Substitutions in a minibinder against a zebrafish UEV domain

The starting design was a 63-residue minibinder that laid two helices against the UEV domain of ubiquitin-conjugating enzyme E2 variant 3 from Danio rerio. All structures and outcomes here were computed, and none came from an assay.

Target sequence: DVNSEPVKKVLSKYKFRDVAVEELQKVYRVYPDMKIMAGTYTSSDSLQKDLLKLVGNIPVVYQGRSYNIPILLWLLDSFPFTPPICYLRPTSSMVIREGKHVDSKGRIHLPALHNWDHPKSSVNALLAEMIGKFEEEPPLGTKS

Starting design: MMTMAELREDRARLARAIKRQAERVDELKARGASKEAIARAEKLYDELGDAYAEDRAELKRQQ

Predicted structure:
């Protein structure tokens, strides 16, 4: 959570950390099992940054059954003014099902991410949209 | 001087400007722009952030 030493150290580097903490508190109230963690993000040009990430599961109902879809949201330096970078986190028993909202590497694409406009856009609204889209088109399957 | 509605509108405008400027700073760094160009872009980013913080603080006082 936000009080762990690694998280506090990385959070102190965020210019808008007060706004970011306020946003993260709202996320926790709706998704209490989400965890905030520090990690090393590697961009496409191989530069590394110490960033915060939200790690957890979102509940998806498909054909009457409930599934926990593991996800990871990287919070960029300018969060919450810029959208998180969102990935699926498949376990070893899962495979990515590429589709309209998920590429072959597990990166998630949604209108909310492309039309991000804080504070009208929020992580909770993003997660609600994600759940809805994944209920229509599940992003993960089971390895056989 | 500003009403709460005007402050919220200004804050929203600043939030969008911050997003655009953050992306511009990242773009300048990625293409290897001069230190001077990056510093100018970062200065504006900081000024936008300061203006946002003022609006946020004033909205909290008026609540």
């Amino acid at each position: 959570d936000v009080n762990s030493e690694p998280v506090k150290k990385v959070l102190s580097k965020y210019k808008f950390r007060d706004v970011a903490v306020e946003e993260l508190q709202k996320v926790y109230r709706v998704y209490p099992d989400m965890k905030i963690m520090a990690g090393t993000y590697t961009s496409s040009d191989s530069l590394q940054k110490d960033l915060l990430k939200l790690v957890g599961n979102i509940p998806v109902v498909y054909q009457g059954r409930s599934y926990n879809i593991p996800i990871l949201l990287w919070l960029l330096d300018s969060f919450p003014f810029t959208p998180p970078i969102c990935y699926l986190r498949p376990t070893s028993s899962m495979v990515i099902r590429e589709g309209k909202h998920v590429d072959s590497k597990g990166r998630i694409h949604l209108p909310a991410l492309h039309n991000w406009d804080h504070p009208k856009s929020s992580v909770n609204a993003l997660l609600a949209e994600m759940i809805g889209k994944f209920e229509e088109e599940p992003p993960l399957g089971t390895k056989s | 001087m500003m009403t709460m509605a005007e402050l919220r509108e200004d804050r929203a405008r600043l939030a969008r400007a911050i997003k655009r400027q953050a992306e511009r700073v990242d773009e300048l760094k990625a293409r290897g722009a001069s230190k001077e160009a990056i510093a100018r872009a970062e200065k504006l980013y900081d000024e936008l952030g300061d203006a946002y913080a003022e609006d946020r603080a004033e909205l909290k006082r008026q609540q």

Binder Ala15, Ile18 and Lys19 in helix 1 and Tyr52 in helix 2 gathered around Phe81 in a target loop. Binder Ile18 and Tyr45 rested against target Phe16. Salt bridges joined binder Arg16, Asp46 and Arg56 to target Asp117, Lys15 and Glu22, respectively. Each design below was made from the best one so far, called the parent sequence, and compared with it.

1. E54R reversed the charge of binder Glu54, a helix 2 residue with no lasting target contact. The design ranked slightly better and became the parent sequence. Arg54 did not engage the target either, so the contacts did not explain the gain.

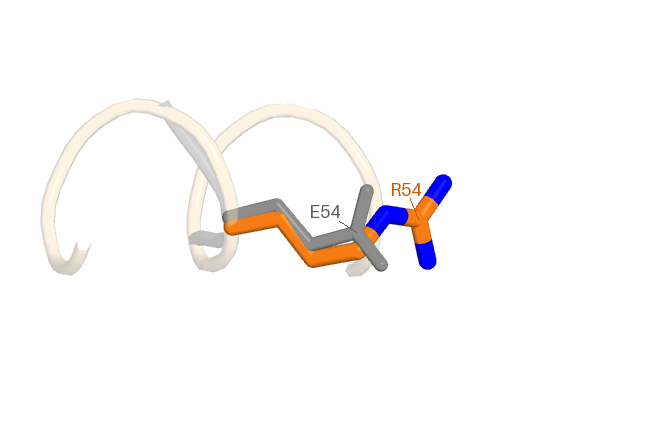
E54R, with the old side chain gray and the new one orange; target residues, blue in close-ups, are too distant to appear here. Here and below, any dashes link polar atoms that lie close in one sampled model; the text counts only contacts that most of the models share.

2. K19M removed the charge from binder Lys19, which lay against target Phe81. The ranking hardly moved, and lysine was retained. Met19 touched target Phe81 and Thr82, and new contacts elsewhere included a hydrogen bond from binder Tyr45 to target Ser78. A long, flexible chain seemed to serve here with or without a charge.

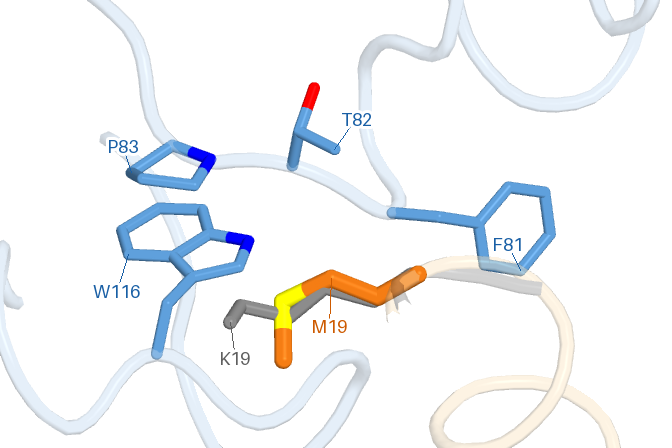
K19M beside target Phe81, Thr82, Pro83 and Trp116.

3. D50E lengthened binder Asp50 in helix 2, which only grazed target Lys15. Predicted binding was essentially unchanged, and the parent sequence stood. Glu50 found no stable partner, while binder Ala15 met target His118. The original contact was probably too marginal to be missed.

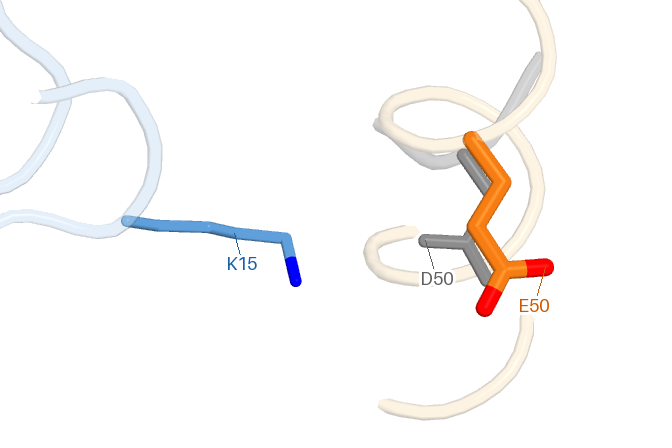
D50E with target Lys15.

4. A22Y put a large aromatic ring on helix 1 in place of binder Ala22, which lightly brushed target Ser78 and Thr82. This design was predicted to bind more weakly and was set aside. Tyr22 rested on both residues and hydrogen-bonded to target Lys49 and Asp77, but binder Lys19 lost its contact with target Phe81. The ring may have disturbed the neighboring packing at a cost that its hydrogen bonds did not repay.

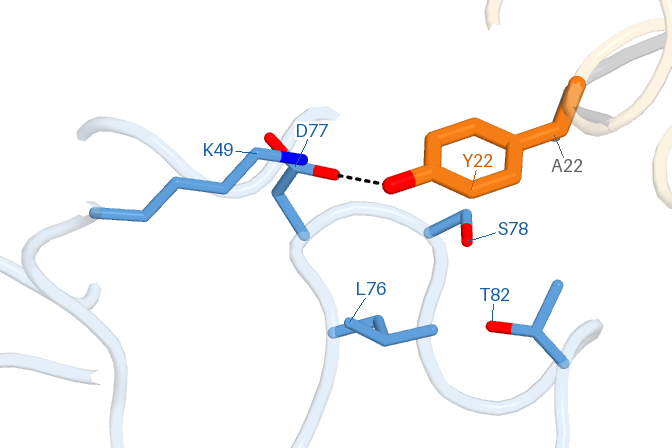
A22Y among target Lys49, Leu76, Asp77, Ser78 and Thr82.

5. K19I exchanged binder Lys19, on target Phe81, for a branched hydrophobic residue. The substitution was computed to be highly unfavorable and was dropped. The binder could no longer be placed on the target with confidence. Since methionine had been tolerated, shape was a likelier cause than the lost charge: isoleucine branches next to the backbone and may not fit where a flexible chain can.

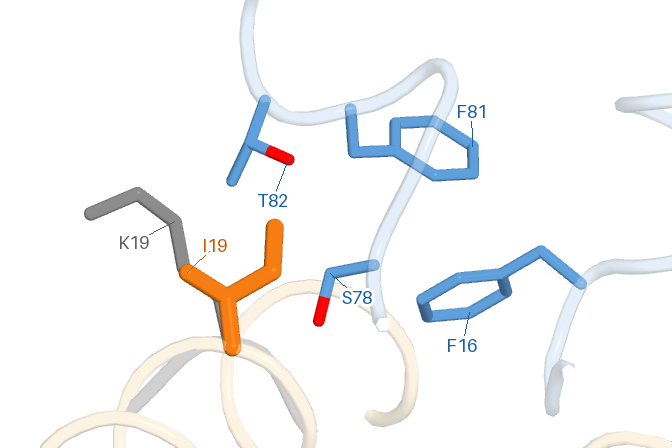
K19I, with the two binders overlaid, near target Phe16, Ser78, Phe81 and Thr82.

6. E9R reversed the charge of binder Glu9, a helix 1 residue with no regular target partner. The design ranked level with the parent sequence and was not kept. Arg9 also stayed out of the interface. Elsewhere, binder Asp50 formed a salt bridge with target Lys15 while binder Asp26 approached the like-charged target Asp77, shifts that may have offset each other.

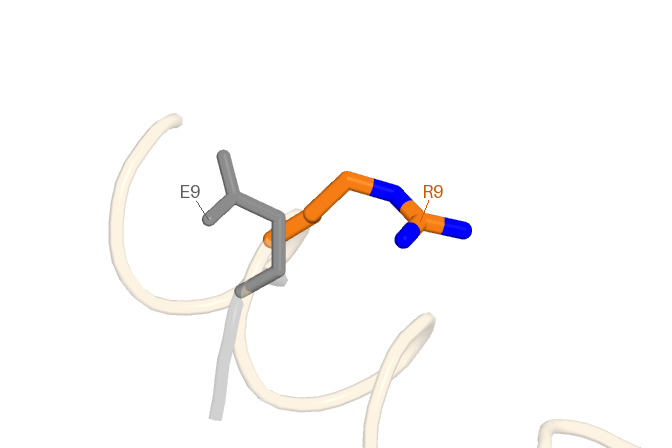
E9R, with no target residue near enough to draw.

7. D26E extended binder Asp26 in helix 1, which just reached target Lys49. The change was computed to be neutral, so aspartate stayed. Glu26 made a salt bridge with that lysine but also sat near target Asp77, and repulsion plausibly cancelled the attraction. Target Lys15 gained a salt bridge with binder Asp50 and lost its packing with binder Tyr45.

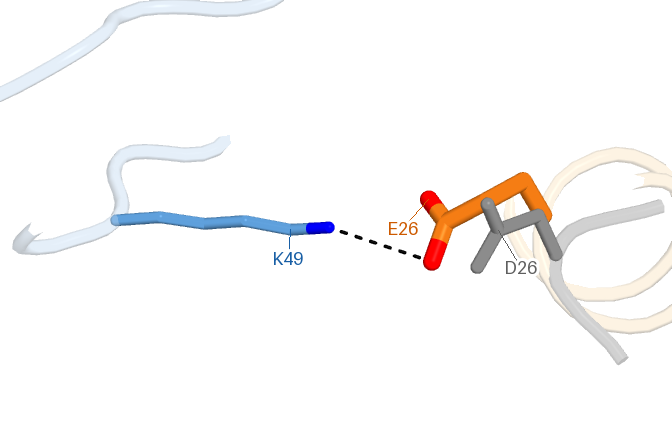
D26E with target Lys49.

8. M4I replaced binder Met4, near the start of helix 1 and outside the interface. It made no appreciable difference to the ranking and was not carried forward. Ile4 likewise made no persistent contact, as might be expected there, although the salt bridge between binder Asp50 and target Lys15 appeared again.

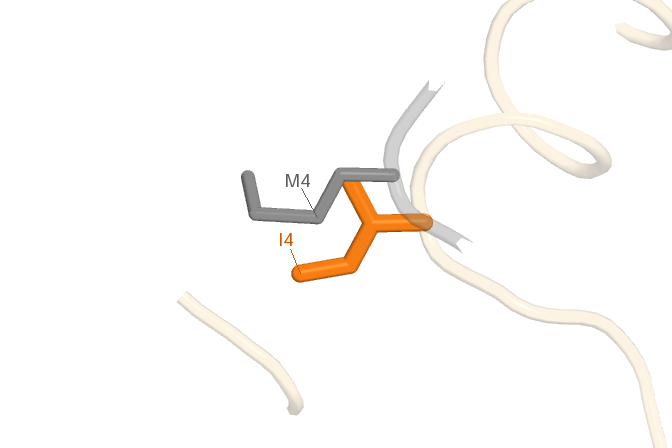
M4I, with no target residue within drawing range.

9. A53Y introduced an aromatic ring on helix 2 at binder Ala53, which had no sustained target contact. The design was predicted to bind more tightly and became the parent sequence, now carrying E54R and A53Y. Tyr53 lay against target Phe16, Asp18 and Val19 and hydrogen-bonded to the backbone of target Lys15, which also gained a salt bridge with binder Asp50. The ring probably filled space that alanine could not reach, covering nonpolar surface while its hydroxyl found a partner.

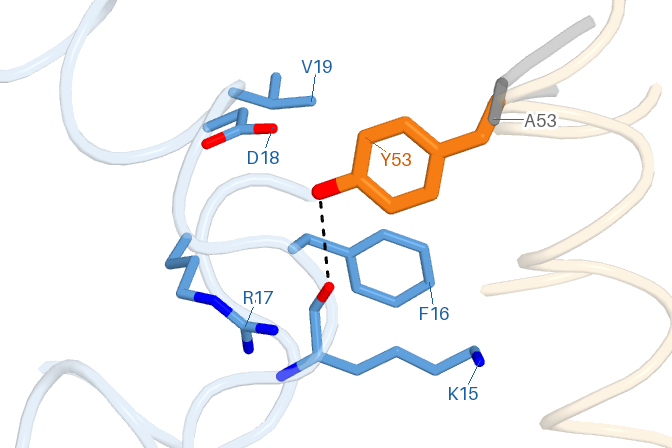
A53Y beside target Lys15, Phe16, Arg17, Asp18 and Val19.

10. R16Y placed a tyrosine at binder Arg16, which leaned from helix 1 onto target Asp117. Predicted binding held steady, and arginine remained. Tyr16 leaned on the same aspartate, suggesting that a positive charge was not essential there. Binder Tyr45 gained a hydrogen bond to target Ser78, and binder Arg56 left target Val19.

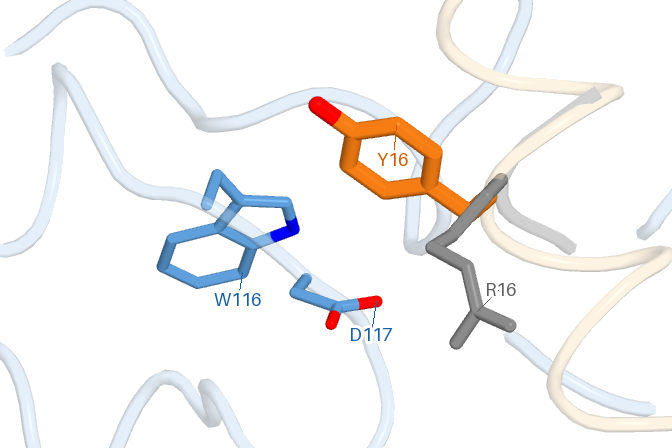
R16Y with target Trp116 and Asp117.

11. G49K added a long, charged side chain at binder Gly49, where helix 2 skimmed target Lys15 and Phe16. The design ranked far worse and was discarded. The binder adopted a different pose, in which the new lysine had no consistent target contact. Glycine likely allowed a close approach that lysine prevented, through its bulk, its repulsion of target Lys15, or both.

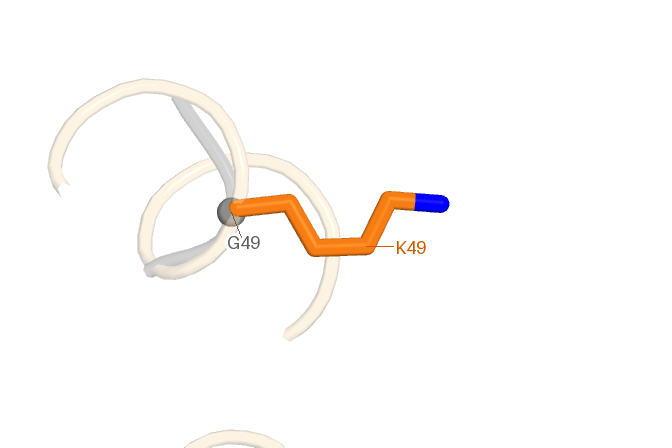
G49K, with the two binders overlaid and no target residue near enough to draw.

12. D46E lengthened binder Asp46 in helix 2, which touched target Lys15 and formed a salt bridge with it. The ranking was about the same, and the parent sequence was retained. Glu46 preserved both interactions, so the flexible lysine apparently accommodated either acid. Binder Tyr45 lost contact with that lysine, and binder Lys19 traded target Trp116 for Thr82.

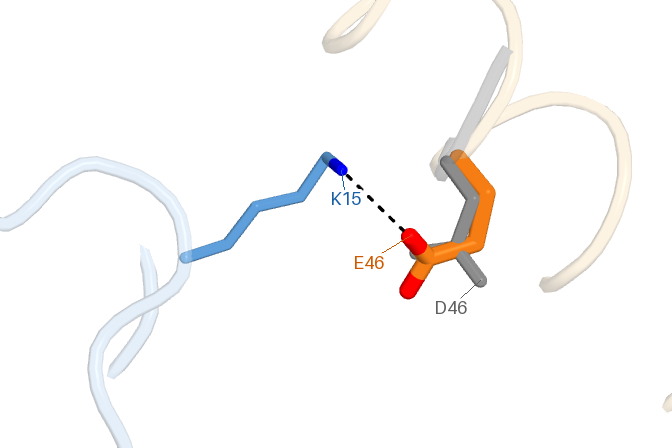
D46E with target Lys15.

13. A12R, A15S and E23Y were made together in helix 1. Binder Ala15 had sat on target Phe81, whereas Ala12 and Glu23 had no settled target contacts. The combination was predicted to boost binding slightly, and all three entered the parent sequence. Ser15 stayed on Phe81 and hydrogen-bonded to the backbone of target His118, Tyr23 reached target Thr82, and Arg12 remained unengaged. Binder Lys19 went from packing against target Trp116 to hydrogen-bonding with its backbone. The added bonds and packing may have helped, but no single substitution could be credited.

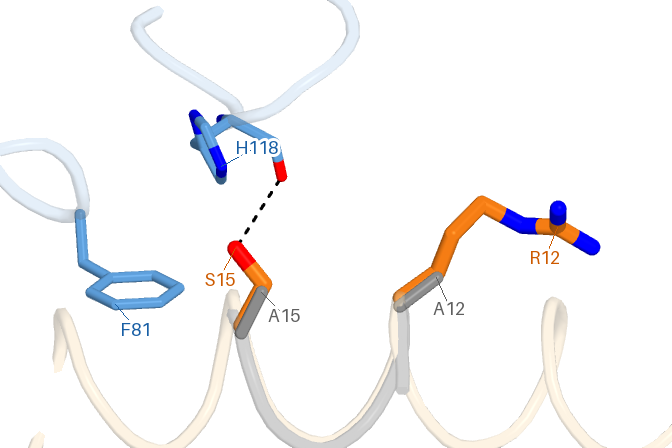
A15S and A12R, with target Phe81 and His118.

14. R16K, Y52V and R56K altered both helices. Binder Arg16 had touched and paired with target Asp117, Tyr52 had flanked target Phe81, and Arg56 had lain on target Val19 while pairing with Glu22. Together the substitutions were predicted to diminish binding sharply, and none was kept. Both lysines retained the salt bridges, and Val52 still touched Phe81. However, binder Asp50 and Lys60 lost their salt bridges to target Lys15 and Glu22, binder Tyr53 left target Val19, and binder Arg12 neared the like-charged target Lys120. The smaller side chains may have loosened the wider interface despite some new contacts, though their separate effects were unresolved.

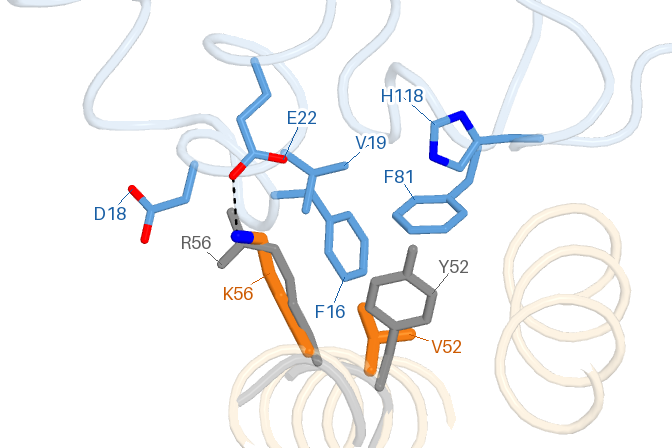
R56K and Y52V among target Phe16, Asp18, Val19, Glu22, Phe81 and His118.

15. D26E and A30R in helix 1 were combined with E47Q in helix 2. Binder Asp26 had paired with target Lys49 close to Asp77, Ala30 had grazed target Asp45, and Glu47 had no stable partner. The design ranked on a par with the parent sequence, which stayed in place. Glu26 met the same mix of charges, Arg30 still only grazed Asp45, and Gln47 remained free, consistent with a largely unaltered interface.

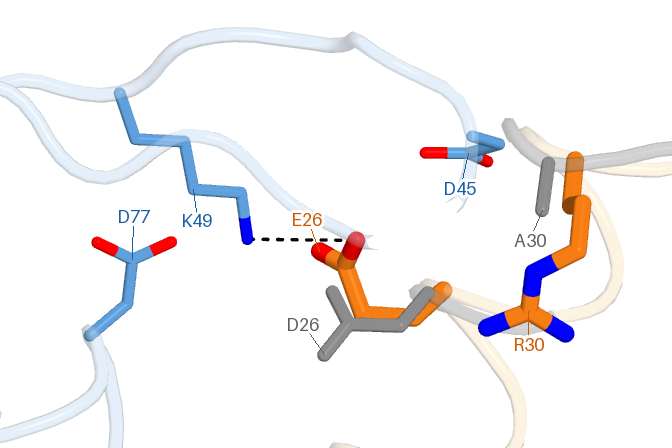
D26E and A30R with target Asp45, Lys49 and Asp77.

The best overall was design 13, which carried A12R, A15S, E23Y, A53Y and E54R. It ranked far better than the starting design, and its interface was predicted with confidence.

Final design: MMTMAELREDRRRLSRAIKRQAYRVDELKARGASKEAIARAEKLYDELGDAYYRDRAELKRQQ

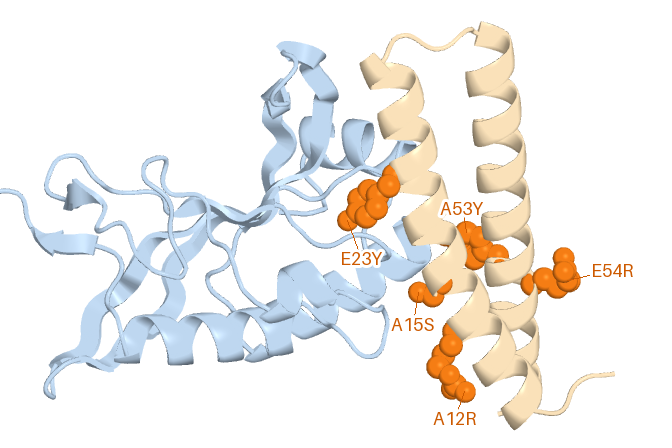
The final complex, with the target pale blue, the binder pale orange and side chains that differ from the start as orange spheres.

The predictions favored a binder that covered target Phe81 and Phe16, using Ser15, Ile18 and the aromatic rings of Tyr45, Tyr52 and Tyr53. The clearest single gain came from tyrosine at binder position 53, which combined packing with a hydrogen bond to the target backbone. Ser15, Tyr23 and Arg12 were favored slightly and only as a group, and the small benefit of Arg54 went unexplained. Around this core, binder acids at 46 and 50 faced target Lys15, and binder Arg56 and Lys60 faced target Glu22. Binder position 16 accepted arginine or tyrosine, position 19 accepted a flexible lysine or methionine, and longer acids brought no advantage.

In the binder, the predictions argued against isoleucine at 19, tyrosine at 22, lysine in place of the closely apposed Gly49, and shrinking Arg16, Tyr52 and Arg56 together. Added bulk was favored where it appeared to fill open space while leaving the existing packing intact.